Side-chain swaps in a nanobody against a KOW domain-containing protein

A lysine on a loop stands out at this site on the target, a KOW domain-containing protein from rosids. Most of the remaining site lies on strands, where isoleucines and a valine mix with charged residues. Every structure and binding effect described here is computed, and none comes from an experiment.

Target sequence: MSDQVSGKNTKFGKVKITSNNMDHHSCAEEYSDEDVEVRFVPDILVTVHNSEVGVIRDVSDGMCKVSLGSGGEGDTIMVPSSELEIVRPRKSDHVKILGGSYLGLTCKLIGIDGLDAIVKIDGNLDVKILDLALLAKFVQP

Starting nanobody: QLQLVESGGGLVQAGGSMRLSCAASRNIIDYLVGWHRQAPGKQRELVAKIYDTGTDYADSVKGRFTISRDNTKNTVYLQMNSLKVEDTAVYYCAALNIPTNETYWGQGTQVTVSS

Predicted starting complex, target first:
């Protein structure tokens, strides 16, 4: 398995990014047109066809096992990853990192600055600034 | 309420180095502090930002510029090395209060890189 192949087994959907309130506009209408390479991983909150929420339980080449419900307490279905969208995290959410050097780590989203996220890594005092598009809401198992 | 004053700008030859300072009127530990720049006729762009131990840089300056902070002096620095003519701009310090999402700006300092 090459690192490029692993980085491409999931595609990040369109993310509406709002700028912070004090920069230039209170609500920016800008959308990210460029896909950010992300890896779908277990324990993140997703939507299925923009209708139902669920929690990823397992990922296999192009397919995701998703337990329905915001806590993943409902029925489990198999869904192609192309039919899933990441639920956009908000300030104060617990999140999981879906790419880059910190892939798989969980953290608290303590701030958002434009397209960037400020996160505090669980279990230590490290603060990282990374692309907001690399984050998804984390649902503790 | 938070006041930011940039200093350290001026004229420098390409390949040279310069350090900018952003002095804050009070403690900035809860602030994300960034350096932005605006060249004539261009939009203001982020150069570097820092919160606690976390830093980030624009691709165009990565490896050449270093952002740092000294909380005992309420000051954030931008060390600029290997300067290029395209780094010529007014450099602004901005501070985002992470708890409140309020942003404050300095007045800017001119950096001119001559060939």
């Amino acid at each position: 398995m090459s690192d490029q192949v692993s980085g491409k087994n999931t595609k990040f959907g369109k993310v509406k990014i709002t700028s912070n309130n004090m920069d230039h506009h209170s609500c920016a209408e800008e959308y990210s047109d460029e896909d950010v390479e992300v890896r779908f991983v277990p324990d993140i909150l997703v939507t299925v066809h923009n209708s139902e929420v669920g929690v990823i339980r397992d990922v296999s080449d192009g397919m995701c096992k998703v337990s329905l419900g915001s806590g993943g307490e409902g029925d489990t279905i198999m869904v192609p990853s192309s039919e899933l969208e990441i639920v956009r995290p908000r300030k104060s959410d617990h999140v999981k990192i879906l790419g880059g050097s910190y892939l798989g780590l969980t953290c608290k989203l303590i701030g958002i600055d434009g397209l960037d996220a400020i996160v505090k890594i669980d279990g230590n005092l490290d603060v990282k600034i990374l692309d907001l598009a690399l984050l998804a809401k984390f649902v503790q198992p | 309420q938070l006041q930011l004053v940039e200093s350290g700008g001026g004229l420098v030859q390409a390949g040279g180095s310069m350090r900018l300072s952003c002095a804050a009127s009070r403690n900035i530990i809860d602030y994300l502090v960034g350096w932005h720049r605006q060249a004539p006729g261009k939009q203001r762009e982020l150069v570097a930002k820092i919160y606690d131990t976390g830093t980030d840089y624009a691709d165009s300056v990565k490896g050449r510029f270093t952002i740092s902070r000294d909380n005992t002096k309420n000051t954030v620095y931008l060390q600029m090395n290997s300067l290029k003519v395209e780094d010529t701009a007014v450099y602004y310090c901005a501070a985002l209060n992470i708890p409140t999402n309020e942003t404050y700006w300095g007045q800017g300092t001119q950096v001119t890189v001559s060939s």

Residues are numbered sequentially along each chain, not by an antibody scheme. The binder meets the target through its three variable loops, CDR1 to CDR3. Each mutant carries one swap and is compared with the parent, the best design up to that point.

1. What follows from T to E at position 100, where the binder's CDR3 threonine only grazes target K91? The result is a predicted loss, and the parent stays. The mutant cannot be placed reliably on the target, so contacts do not explain the loss. Having a lysine nearby evidently does not guarantee that an added acid will help.

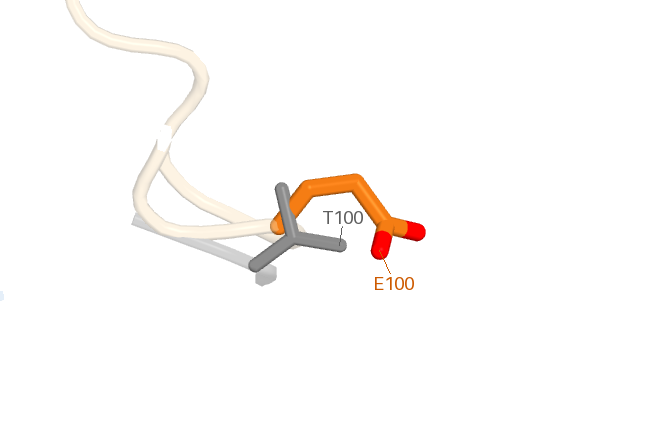
T to E at position 100, with the old side chain gray and the new one orange; target residues, blue in close-ups, are too distant to appear here. Only one of the repeated predictions is pictured each time, with dashes for its possible hydrogen bonds; the text follows the consensus of the predictions, so the two can differ.

2. Binder D52 in CDR2 rests against target V127, so how does D to V at position 52 fare? It comes out far behind in the prediction, and D52 is kept. No dependable binding geometry emerges. Pairing two valines looks reasonable, but the aspartate's charge or shape may support the CDR2 turn in a way that valine cannot.

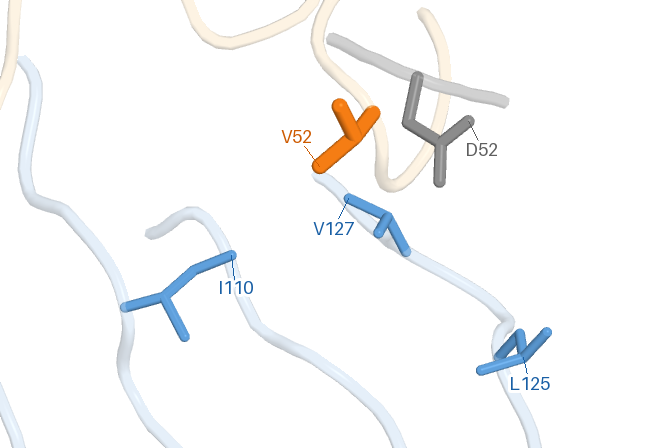
D to V at position 52, overlaid on the parent's pose, with target I110, L125 and V127.

3. In CDR3, binder I98 makes a backbone hydrogen bond to target K91. What does I to W at position 98 do? Predicted affinity decreases sharply, and the swap is dropped. The mutant's position on the target is uncertain. Tryptophan has the same backbone atoms to offer, but its bulky rings may keep the loop from bringing them close enough.

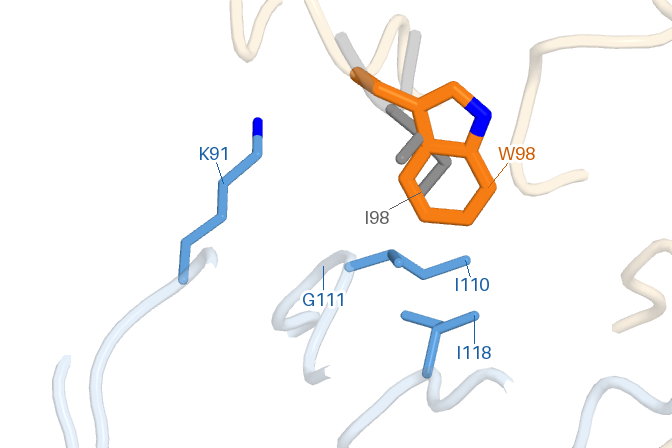
I to W at position 98, overlaid on the parent's pose, with target K91, I110, G111 and I118.

4. What is the effect of L to N at position 32, in CDR1, where the binder's leucine lies against target D113? The swap is predicted to be severely damaging, so L32 remains. No clear bound arrangement is found. Although asparagine could in principle hydrogen bond to an aspartate, leucine's larger nonpolar surface probably matters more here.

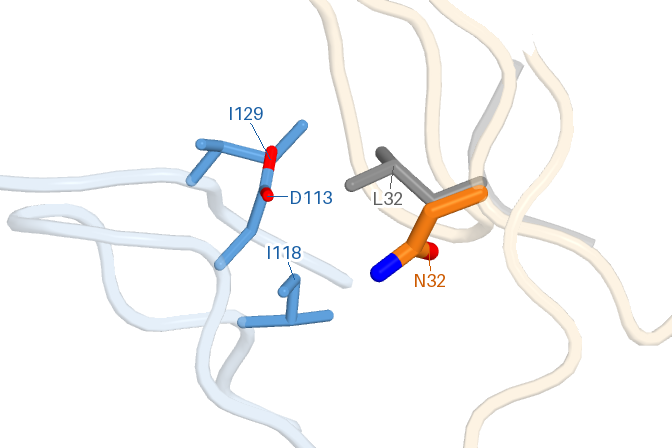
L to N at position 32, overlaid on the parent's pose, with target D113, I118 and I129.

5. Binder N101 in CDR3 makes only glancing contact with target K91. How does N to E at position 101 compare? It brings a large predicted gain, and this mutant becomes the parent. E101 forms a salt bridge with K91, and the binder shifts so that its L32 and I98 also meet target I118. The charge pair probably anchors CDR3, with help from the added packing. The contrast with position 100 suggests that the acid must be placed precisely.

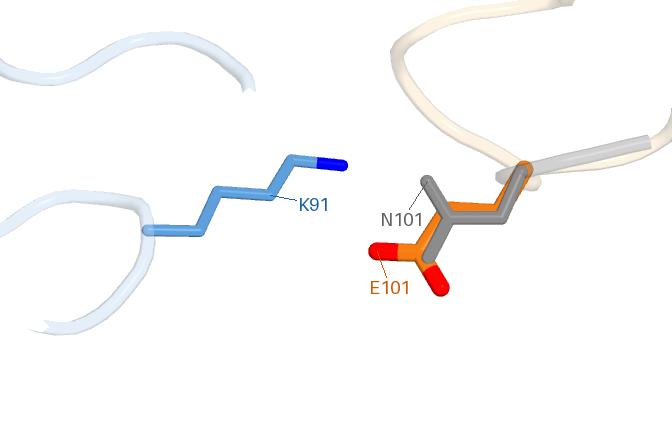
N to E at position 101, with the earlier binder overlaid on the new pose, beside target K91.

6. Binder K49 in CDR2 forms salt bridges with target D113 and D116 and lies against D116 and I129. What comes of K to G at position 49? The mutant falls far behind in the prediction, and K49 stays. There is no trustworthy model of this complex, but glycine has no side chain to supply either the charge or the packing, which is the likely cause.

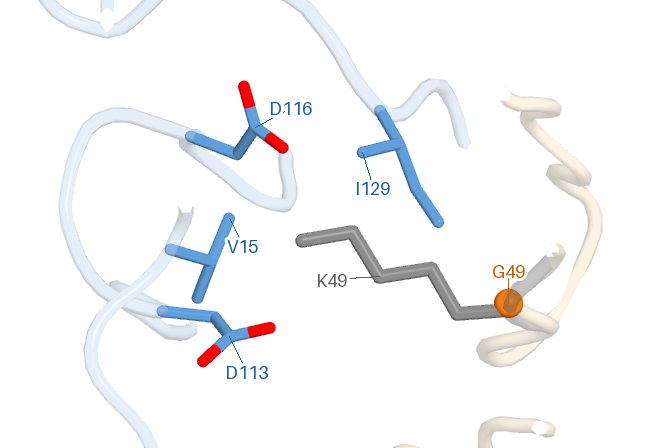
K to G at position 49, overlaid on the parent's pose, with target V15, D113, D116 and I129.

7. What happens with D to S at position 56, where the binder's CDR2 aspartate touches target I129 and sits near the like charge of target D116? Predicted affinity is about the same, and the parent is retained. The binder shifts, with S56 still touching I129. Removing the repulsion is apparently not enough by itself to make a difference.

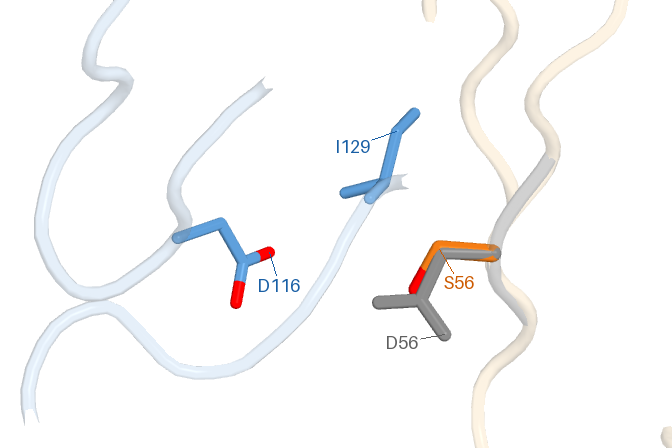
D to S at position 56, with the earlier binder overlaid on the new pose, beside target D116 and I129.

8. Binder Y104 in CDR3 has no consistent contact with the target. Does Y to F at position 104 matter? The swap is predicted to be tolerated, without benefit, and is not carried forward. The pose moves, but F104 likewise finds no lasting partner, suggesting that the tyrosine hydroxyl adds little to the interface.

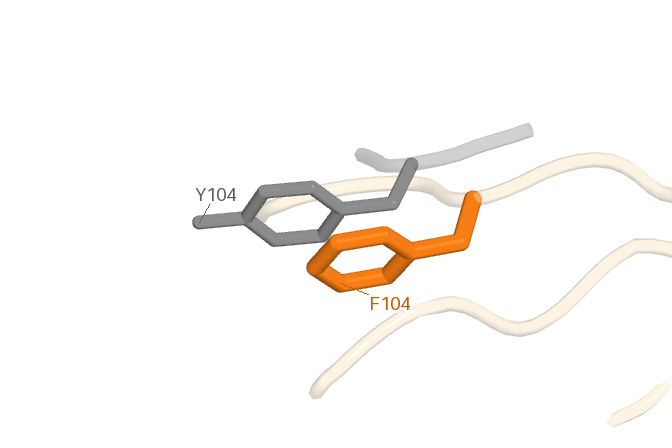
Y to F at position 104, with no target residue near enough to draw.

9. How does the binder respond to D to N at position 30, a CDR1 site that also lacks a stable target contact? It comes out level in the prediction, so D30 stays. Despite a shift in pose, N30 does not engage the target steadily either. The charge here seems to have little influence.

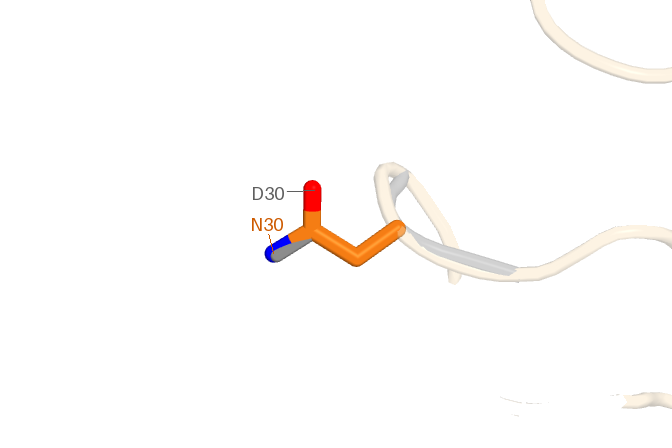
D to N at position 30, with the earlier binder overlaid on the new pose and no target residue in drawing range.

10. What about K to I at position 49, replacing the binder lysine that pairs with target D113 and D116 and leans on I129? The predicted loss is large, and the lysine is kept. The binder adopts a different pose, with I49 against target I118, V127 and I129. These hydrophobic contacts apparently cannot make up for the salt bridges. Taken with the glycine mutant, this points to a need for positive charge.

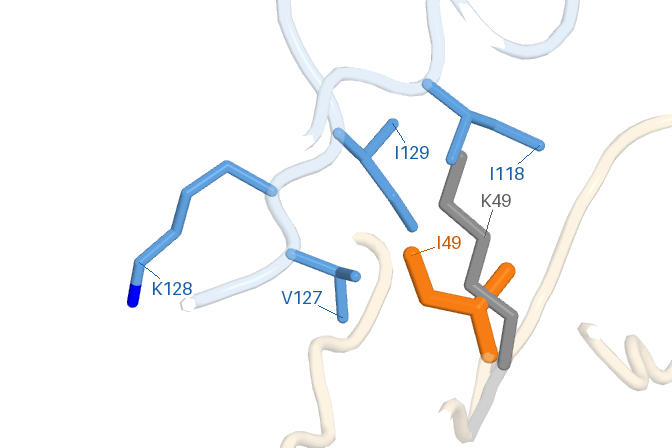
K to I at position 49, with the earlier binder overlaid on the new pose, beside target I118, V127, K128 and I129.

11. In the parent, Y51 of CDR2 lies across target I110 and I118. What does Y to F at position 51 change? Predicted affinity holds roughly steady, and the tyrosine remains. F51 covers the same isoleucines in a shifted pose, so the aromatic ring probably does the work and the hydroxyl looks dispensable.

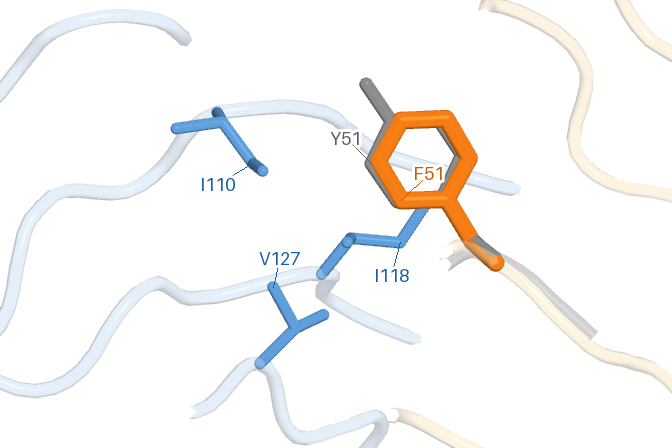
Y to F at position 51, with target I110, I118 and V127.

12. Binder I98 now touches target I118 as well as making its backbone hydrogen bond to K91. Where does I to N at position 98 leave the design? Far behind in the prediction, so I98 is retained. The mutant has no well-defined placement. With both a large aromatic and a small polar residue disfavored, the position seems to suit a moderately sized hydrophobic side chain.

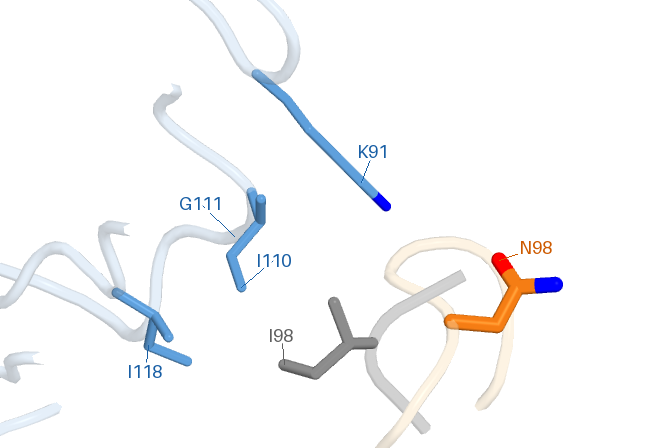
I to N at position 98, overlaid on the parent's pose, with target K91, I110, G111 and I118.

13. What results from D to I at position 52, where the binder's aspartate still adjoins target V127? Predicted affinity decreases steeply, and the parent stands. The modelled complex is too uncertain to reveal a cause. Isoleucine and valine are both nonpolar and branched next to the backbone, and either feature might unsettle this part of CDR2.

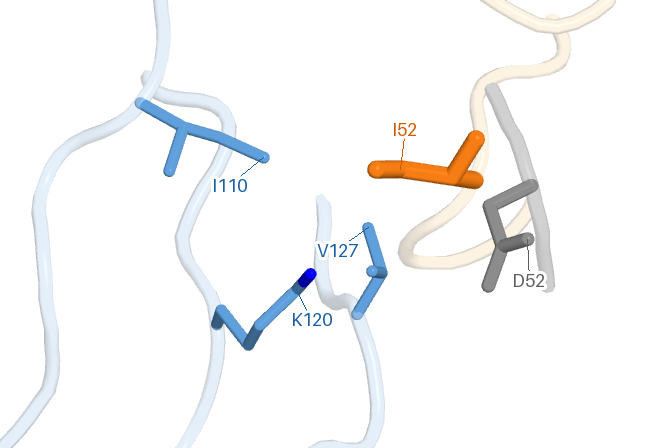
D to I at position 52, overlaid on the parent's pose, with target I110, K120 and V127.

14. Binder D56 remains next to target I129 and close to the negative charge of target D116. How does D to L at position 56 turn out? The swap is predicted to be advantageous, and it joins E101 in the new parent. The pose adjusts, and L56 nestles against both D116 and I129. Since serine also removes the charge but brings no gain, leucine's added nonpolar packing is the likely difference.

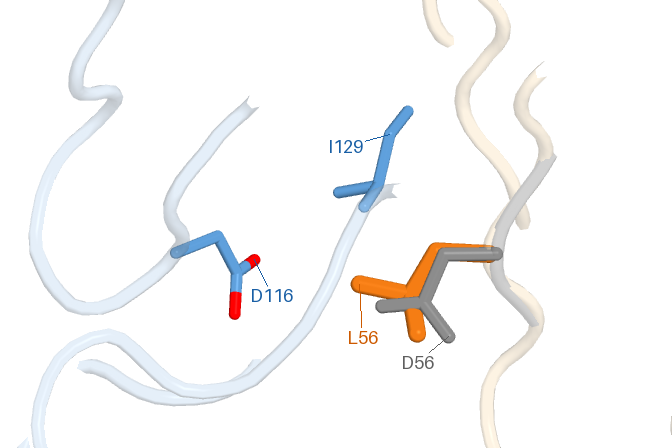
D to L at position 56, with the earlier binder overlaid on the new pose, beside target D116 and I129.

15. With binder L56 seated against target D116 and I129, what does L to M at position 56 bring? The prediction is essentially a tie, and leucine stays. M56 keeps both contacts and also reaches target L130. Either hydrophobic side chain seems to fill the space adequately, and the extra contact gives no evident advantage.

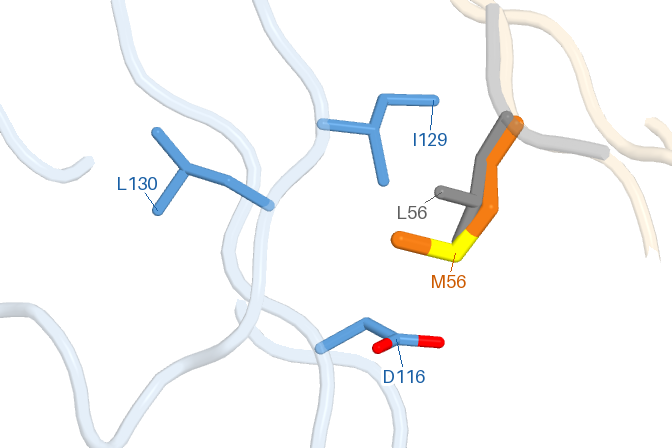
L to M at position 56, with target D116, I129 and L130.

16. Binder L32 contacts both D113 and I118 of the target in this parent. How does L to Q at position 32 fare? It produces a large predicted loss and is set aside. No reliable pose is available to inspect. Glutamine is longer than asparagine yet also does badly, which suggests that polarity is more of a problem than reach.

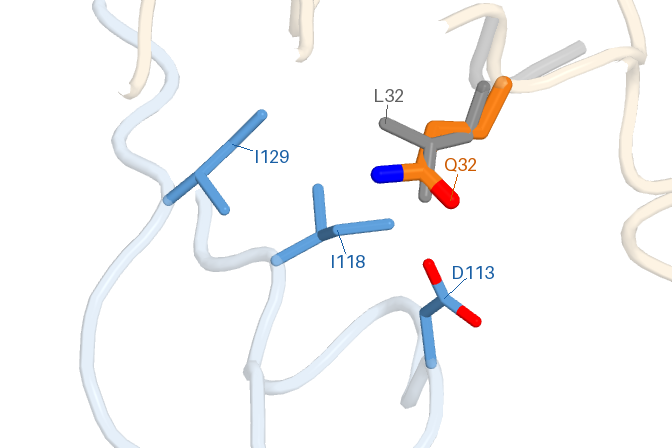
L to Q at position 32, overlaid on the parent's pose, with target D113, I118 and I129.

17. What happens when L to H at position 32 puts a ring in place of the binder leucine beside target D113 and I118? This is predicted to be highly damaging, and L32 is kept. How the mutant would sit is unresolved. Histidine is polar, flat and rigid, so it probably cannot reproduce leucine's fit against I118.

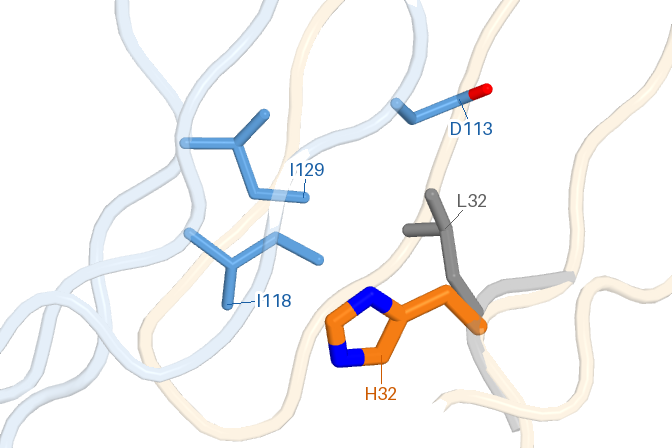
L to H at position 32, overlaid on the parent's pose, with target D113, I118 and I129.

The best design overall is mutant 14, which combines N to E at position 101 with D to L at position 56. It comes out far ahead of the start in the prediction, and its interface is modelled with confidence.

Final nanobody: QLQLVESGGGLVQAGGSMRLSCAASRNIIDYLVGWHRQAPGKQRELVAKIYDTGTLYADSVKGRFTISRDNTKNTVYLQMNSLKVEDTAVYYCAALNIPTEETYWGQGTQVTVSS

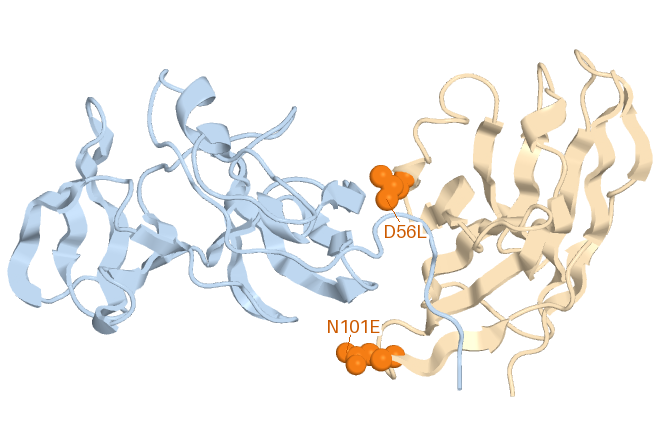
The whole final complex, with the target pale blue, the binder pale orange and the side chains that differ from the start as orange spheres.

Against this target, the predictions favor matched charges around a hydrophobic patch. The binder does best with lysine at position 49, pairing with target D113 and D116, and glutamate at 101, pairing with target K91. For packing, they favor leucine at 32 against target D113 and I118, tyrosine or phenylalanine at 51 over target I110 and I118, and leucine or methionine at 56 against target D116 and I129.

Isoleucine is preferred at binder position 98, which in the final model hydrogen bonds through its backbone to target K91 and rests on G111, and aspartate is preferred at 52, beside target V127. Binder T53 and G54 hydrogen bond to the backbone of V127, and binder L96 touches target D113, although no swap tests these positions.

The predictions argue against giving up the positive charge at 49, placing polar residues at 32, using tryptophan or asparagine at 98, putting valine or isoleucine at 52, or adding glutamate at 100. Conservative swaps at 30 and 104, which make no steady contact with the target, change little.